The target is a bacterial cupin domain-containing protein.

Target sequence: MISRKVVSGEREMLVQVYLKKGAMIPKHAHESEQMTYVLQGRVKFLVAGDEVLVSEGEVLVIPSGVEHQAEVLDDTFEIDFFSPARHDWLGAKLTRDDSNETATT

Starting minibinder sequence: GEFLFSEEEVKELKKEAKKLAEERAKKTGKKYIAAVLLFEDEDKPIISLFEVEGNKLVLVTDKEELDKALLEAFKKNKGVKLFLVEV

Modelled complex:
Amino acid sequence: MISRKVVSGEREMLVQVYLKKGAMIPKHAHESEQMTYVLQGRVKFLVAGDEVLVSEGEVLVIPSGVEHQAEVLDDTFEIDFFSPARHDWLGAKLTRDDSNETATT
Amino acid sequence: GEFLFSEEEVKELKKEAKKLAEERAKKTGKKYIAAVLLFEDEDKPIISLFEVEGNKLVLVTDKEELDKALLEAFKKNKGVKLFLVEV
């Protein structure tokens, strides 16, 4: 299970992400530079094929356009910072509960 | 809501953050990046320091303060501005 809340400014986007142990984030890339701060938990990233283990109190920097994927090793709470804001999410009018099964409108 | 810091005040916060990172680097011999965080409708900024370890940044300042502020901002749907300051 992956749960997200989004706060966006003009130039930056912050995303609060809750990840269940065993969740997989498939390989992808985006123009925005990403900084992932793990508040609690542990995530194994592959960044351009290189393994990086990111634990609580650590930030991973993923440069613009660099392919990455992730495997969630423990229940994880992270904040992802994107600069510039992710264009693929702006047109959808970001909600704070995009994982909410009860969203009816 | 609104951010309570002028452009001039932000510049001063960045200078302060840079100075703190430089002082720590001088004392420890390690590399740091400072972050200035501003929160919508809050007059208290947060300055965090991270030690640079290859492709990771490791928080070396108060984690509980940082985590509490970030979680509260999301809980209350408050905007956050982040400024990185390299040394």

All structures and binding outcomes here are model predictions, and experiments might show something different.

## Design 1

How does F50Y+L59Q+V80I compare with the starting binder?

Result: It ranks far lower, with no reliable placement on the target. In the starting binder, strand residues Phe50 and Val80 rest against target Val59 and Leu14, while Leu59 forms a backbone hydrogen bond with target Gly57. Added polarity at 50 and 59 may disturb this region, but no swap is isolated.

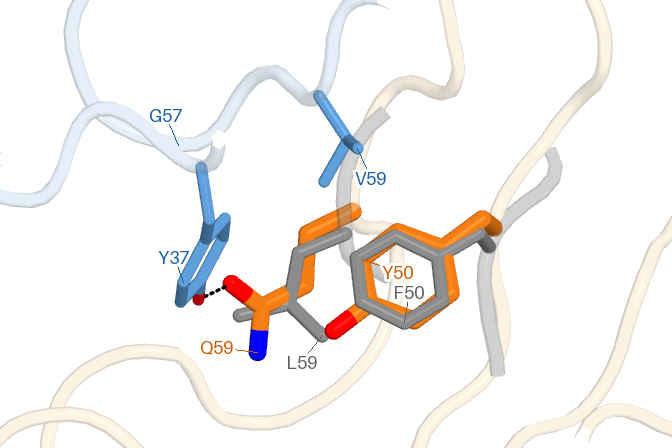
L59Q and F50Y near target Tyr37, Gly57 and Val59, with old side chains gray, new ones orange and target residues blue. Dashes in these pictures mark polar contacts in a single prediction; the text counts only contacts that most of the models share.

## Design 2

What happens with L66W+D67V+L82I?

Result: The modelled interface deteriorates sharply, leaving the pose uncertain. Leu66 and Asp67, on the binder's second helix, normally meet target Tyr37, and Leu82 lies against target Phe81. Valine cannot make the aspartate's hydrogen bond to Tyr37, and tryptophan may crowd the site.

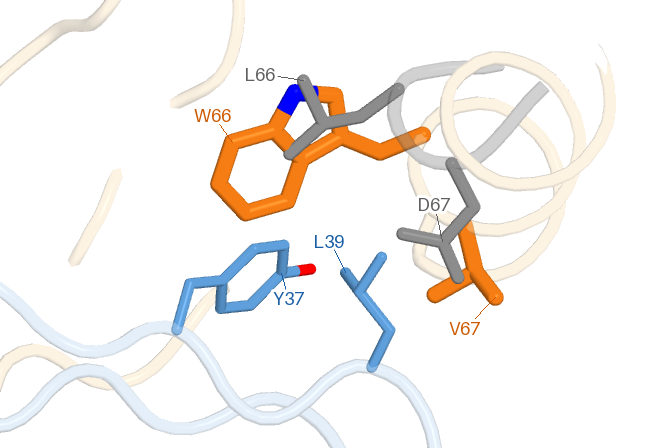
D67V and L66W beside target Tyr37 and Leu39.

## Design 3

What does K63Q+L82I do?

Result: It ranks much worse. The binder's helical Lys63 hydrogen-bonds to the backbone of target Leu39 and lies along Glu56 and Gly57, whereas the shorter, neutral glutamine only grazes them. Binder Ile82 keeps target Phe81 and adds Leu14, so the lost lysine contacts look the likelier cause.

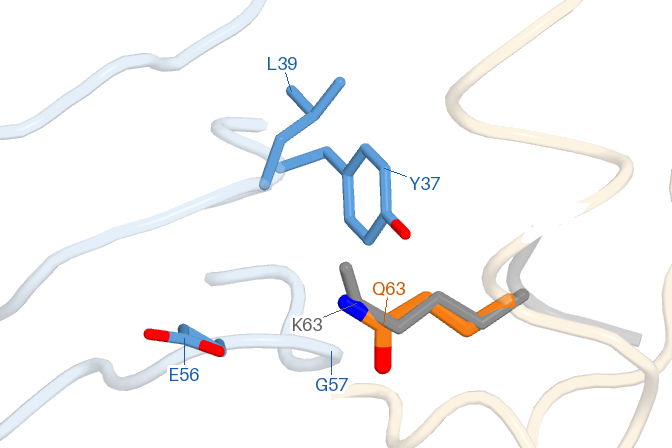
K63Q with target Tyr37, Leu39, Glu56 and Gly57.

## Design 4

How does F50H+K63V fare?

Result: It ranks far lower, and no dependable complex emerges. Histidine puts a more polar ring where the binder meets target Val59, and valine lacks both the reach and the amino group that Lys63 offers the target's Leu39 backbone. Either change could be responsible.

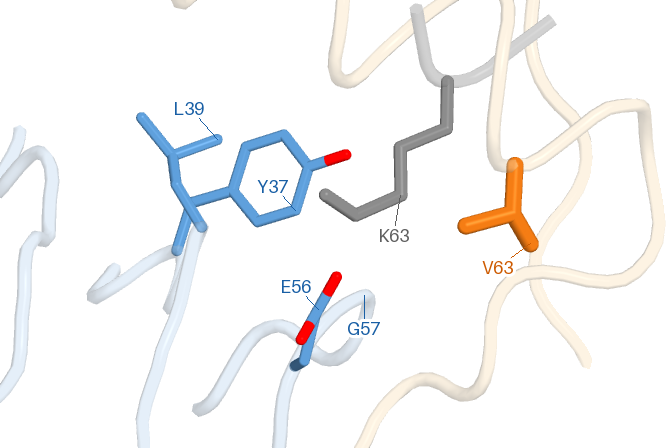
K63V with target Tyr37, Leu39, Glu56 and Gly57.

## Design 5

What follows from K56Y+V58H on the binder's third strand?

Result: The ranking is much worse, with no trustworthy pose. Binder Lys56 had formed a salt bridge with target Glu58, hydrogen-bonded to the Leu53 backbone and touched Val52. Tyrosine gives up that charge pairing, a plausible cost, although histidine also replaces Val58, which only skimmed the target.

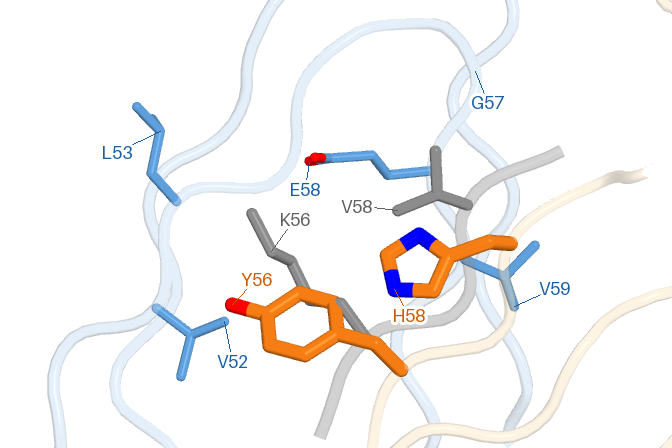
K56Y and V58H near target Val52, Leu53, Gly57, Glu58 and Val59.

## Design 6

Where does L37I+F74M+L84R rank?

Result: Far higher, and it becomes the working design. On the binder's helix, Met74 keeps the phenylalanine's contacts with target Val7, Leu14 and Gln16, gives up Val15 and Ile79, and gains Lys5, including a backbone hydrogen bond. On the fourth strand, Arg84 trades leucine's contact with target Met35 for a salt bridge to Glu33. Binder position 37 has no consistent target contact before or after.

Elsewhere, binder Leu70 reaches target Phe81, while contacts from Lys56 to target Val52 and Leu57 to target Val61 fade. A flexible methionine and a new charge pair may both help, but their shares are unknown.

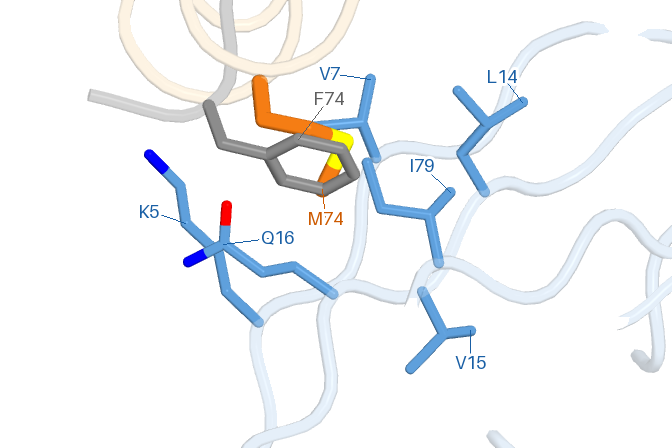
F74M among target Lys5, Val7, Leu14, Val15, Gln16 and Ile79.

## Design 7

How does L57K+V58F+N77E compare with the new working design?

Result: It ranks much lower. Binder Lys57 preserves the backbone pairing with target Val59, and loop residue 77 still touches target Val7. However, Phe58 loses valine's close fit against target Glu58, and binder Lys56 and Lys63 lose packing with Glu58 and Gly57, respectively. The strand edge may sit less snugly.

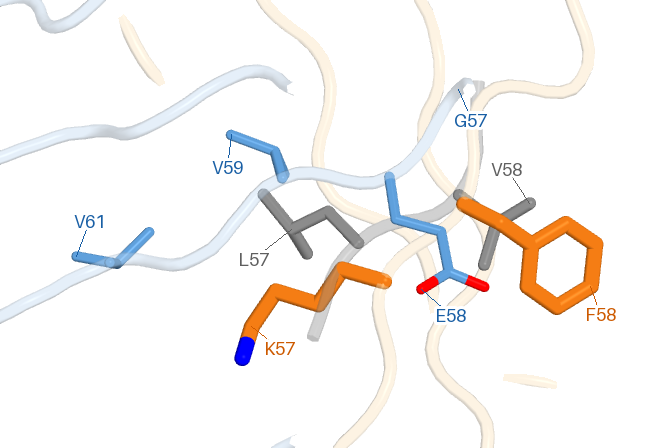
L57K and V58F along target Gly57, Glu58, Val59 and Val61.

## Design 8

What is the effect of V58A+D67E?

Result: The modelled interface deteriorates greatly. The binder's small Ala58 loses contact with target Glu58, while Glu67 retains the hydrogen bond to target Tyr37. Binder Lys63 exchanges its Leu39 backbone bond and Gly57 contact for a salt bridge with target Glu56. The longer glutamate may shift this neighbourhood, and new contacts with target Val61 do not compensate.

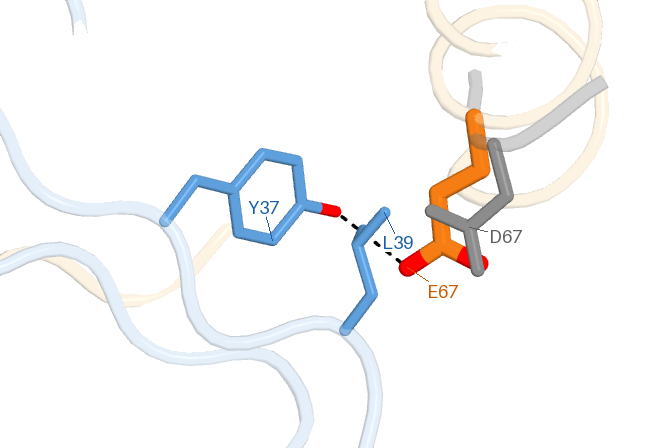
D67E beside target Tyr37 and Leu39.

## Design 9

What about N55S+V58F+L71F?

Result: It ranks far worse. Binder loop residue 55 leaves target Val52 for a backbone bond with Val61, and Phe58 still meets target Glu58. On the helix, Phe71 keeps target Phe77 but loses Leu39, and neighbouring Leu70 loses target Phe81. Despite gains elsewhere, an aromatic ring at 71 may fit this patch poorly.

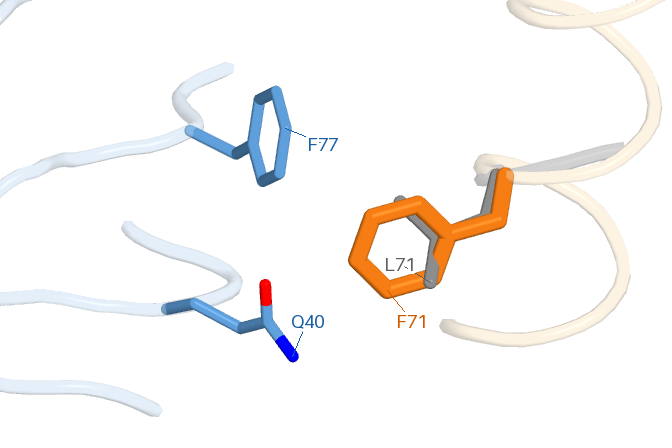
L71F near target Gln40 and Phe77, with the old binder laid onto the new pose.

## Design 10

How does F50I+K75Y turn out?

Result: The ranking drops steeply. Binder Ile50 fails to maintain the phenylalanine's contact with target Val59, while helical position 75 only brushes target Lys5 either way. Binder Leu59 gains target Tyr37, but Leu70 loses Phe81. Since isoleucine is also hydrophobic, position 50 may need the ring's reach as well.

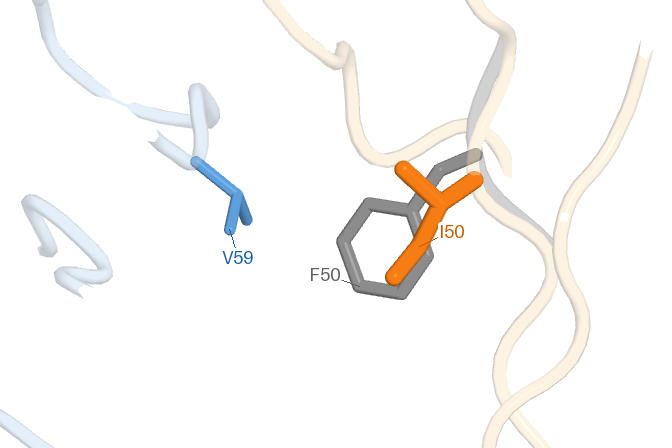
F50I beside target Val59.

## Design 11

What comes of D67E+L71Y+K78M?

Result: It ranks much worse, and its placement is unreliable. The swaps lengthen the binder's partner for target Tyr37 and put a large polar ring where Leu71 met target Leu39 and Phe77. The binder's loop residue Lys78 had little contact, which makes the helix changes the stronger suspects.

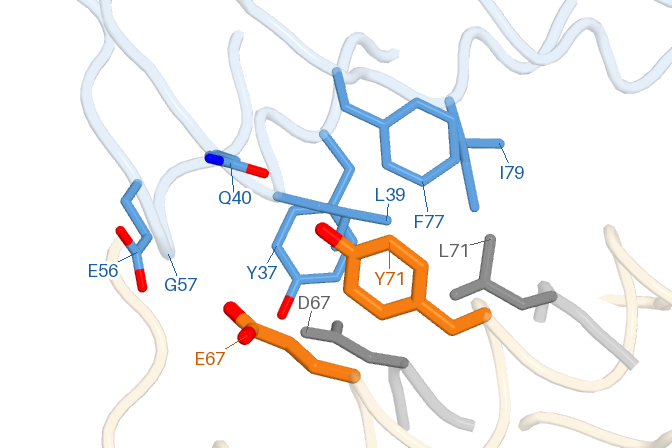
D67E and L71Y near target Tyr37, Leu39, Phe77 and Ile79.

## Design 12

What does L70R+K81R bring?

Result: A far lower ranking, without a credible pose. Binder Leu70 had nestled among target Tyr37, Ile79 and Phe81, a hydrophobic setting likely to resist arginine's charge. The other swap conserves charge at a strand position that only grazed target Glu12.

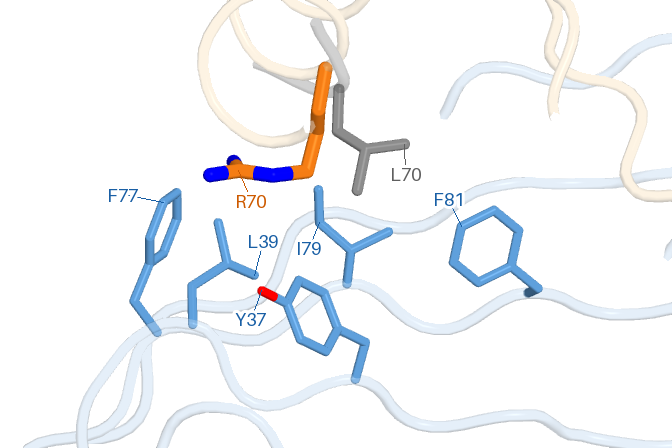
L70R among target Tyr37, Leu39, Phe77, Ile79 and Phe81, with the variant laid onto the earlier design's pose.

## Design 13

Where does M74V+K78R land?

Result: It ranks about level, so the working design stays. Binder Val74 keeps target Lys5, Val7 and Gln16 but loses Leu14 and the backbone hydrogen bond. Arg78 remains marginal, and binder Val80 gains target Phe81. Methionine's extra contacts therefore seem dispensable in this combination.

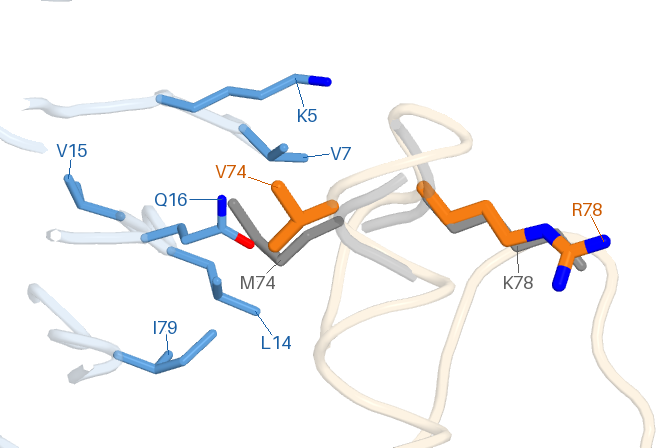
M74V and K78R near target Lys5, Val7, Leu14 and Gln16.

## Design 14

How does L59I+K63Q+K75R perform?

Result: The modelled interface deteriorates markedly. Binder Ile59 keeps its backbone bond to target Gly57, and Arg75 stays peripheral, although neighbouring Met74 loses packing with target Lys5. Binder Gln63 touches Gly57 but lacks the Leu39 hydrogen bond and Glu56 contact, echoing design 3 and again pointing toward lysine.

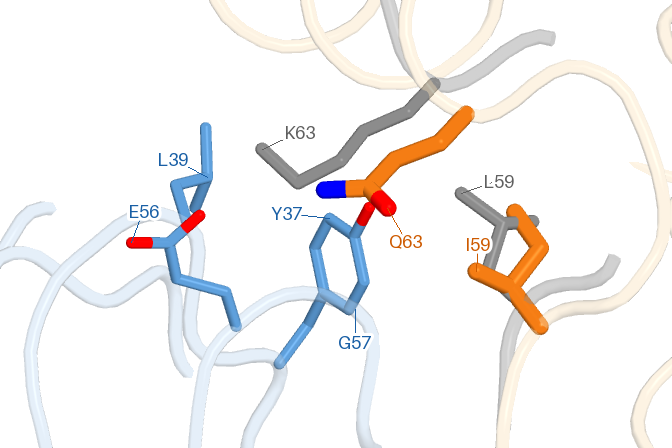
K63Q and L59I near target Tyr37, Leu39, Glu56 and Gly57.

## Design 15

What changes with L57Q+L71I?

Result: The ranking is essentially unchanged, and neither swap is kept. Binder Gln57 loses packing against target Val59 but retains the backbone bond, and Ile71 holds target Leu39 and Phe77. Binder Asn77 gains a hydrogen bond to target Lys5, perhaps offsetting the lost Arg84 salt bridge and Leu70's lost contact with target Phe81.

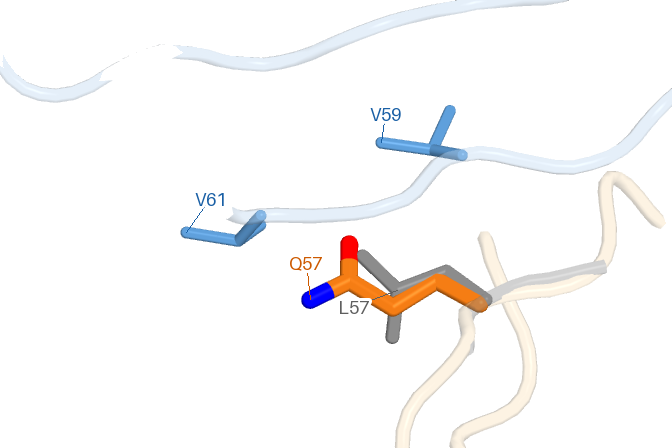
L57Q beside target Val59 and Val61.

## Design 16

What does L57K+V58T yield?

Result: It ranks far lower. Binder Lys57 keeps the backbone bond to target Val59 while its packing moves to Val61, and Thr58 still meets target Glu58. These modest changes do not explain the drop, though charge beside the target's valines may be unwelcome.

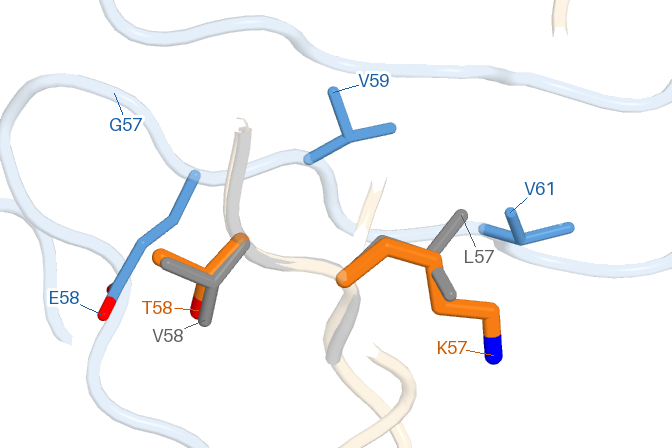
L57K and V58T along target Gly57, Glu58, Val59 and Val61.

## Design 17

How does L71I+K81N compare?

Result: It ranks higher and becomes the working design. Binder Ile71 preserves the hydrophobic contacts with target Leu39 and Phe77. Where Lys81 only skimmed target Glu12, Asn81 settles against target Arg11, possibly because removing a positive charge eases the approach. L71I also appeared in the level design 15, which hints at a role for K81N without isolating it.

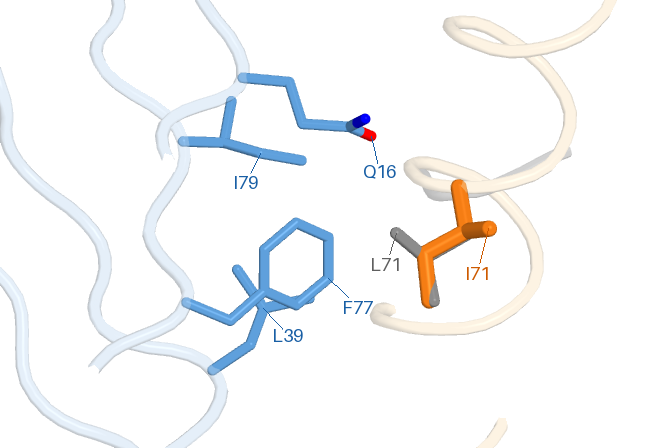
L71I among target Gln16, Leu39, Phe77 and Ile79.

## What the predictions favor

The best design overall is design 17, which carries L37I+L71I+F74M+K81N+L84R and ranks far above the start, with a confidently predicted interface.

Final sequence: GEFLFSEEEVKELKKEAKKLAEERAKKTGKKYIAAVILFEDEDKPIISLFEVEGNKLVLVTDKEELDKALIEAMKKNKGVNLFRVEV

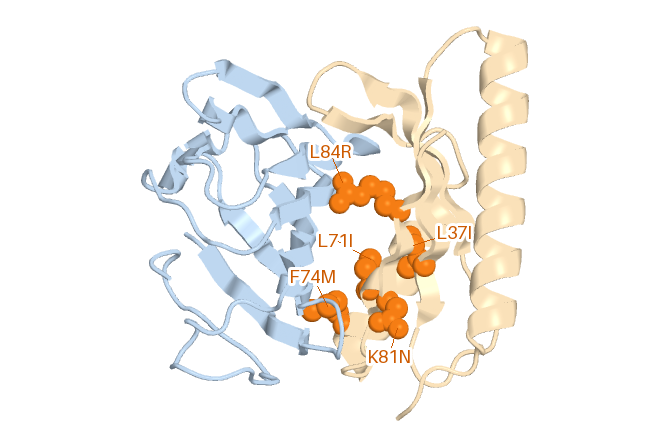
The whole final complex, with the target pale blue, the binder pale orange and side chains that differ from the start as orange spheres.

The predictions favor a binder strand that pairs through residues 57 and 59 with the backbone of target Val59 and Gly57. Around it, they favor binder Phe50 against target Val59, and Lys56 and Val58 against target Glu58.

On the helix, they favor Lys63 for the target's Leu39 backbone and Asp67 for Tyr37. Aliphatic side chains suit the target's hydrophobic face: Leu66 and Leu70 by Tyr37, leucine or isoleucine at 71 by Leu39 and Phe77, and methionine or valine at 74 by Val7. On the fourth strand, Val80 and Leu82 cover target Leu14, Met35 and Phe81, while neutral Asn81 and positive Arg84 appear to suit target Arg11 and Glu33, respectively.

Because the swaps come in combinations, the warnings are inferences. The predictions argue against positive charge at binder positions 57 or 70, aromatic rings at 66 or 71, and replacing Phe50, Lys56, Val58, Lys63 or Asp67.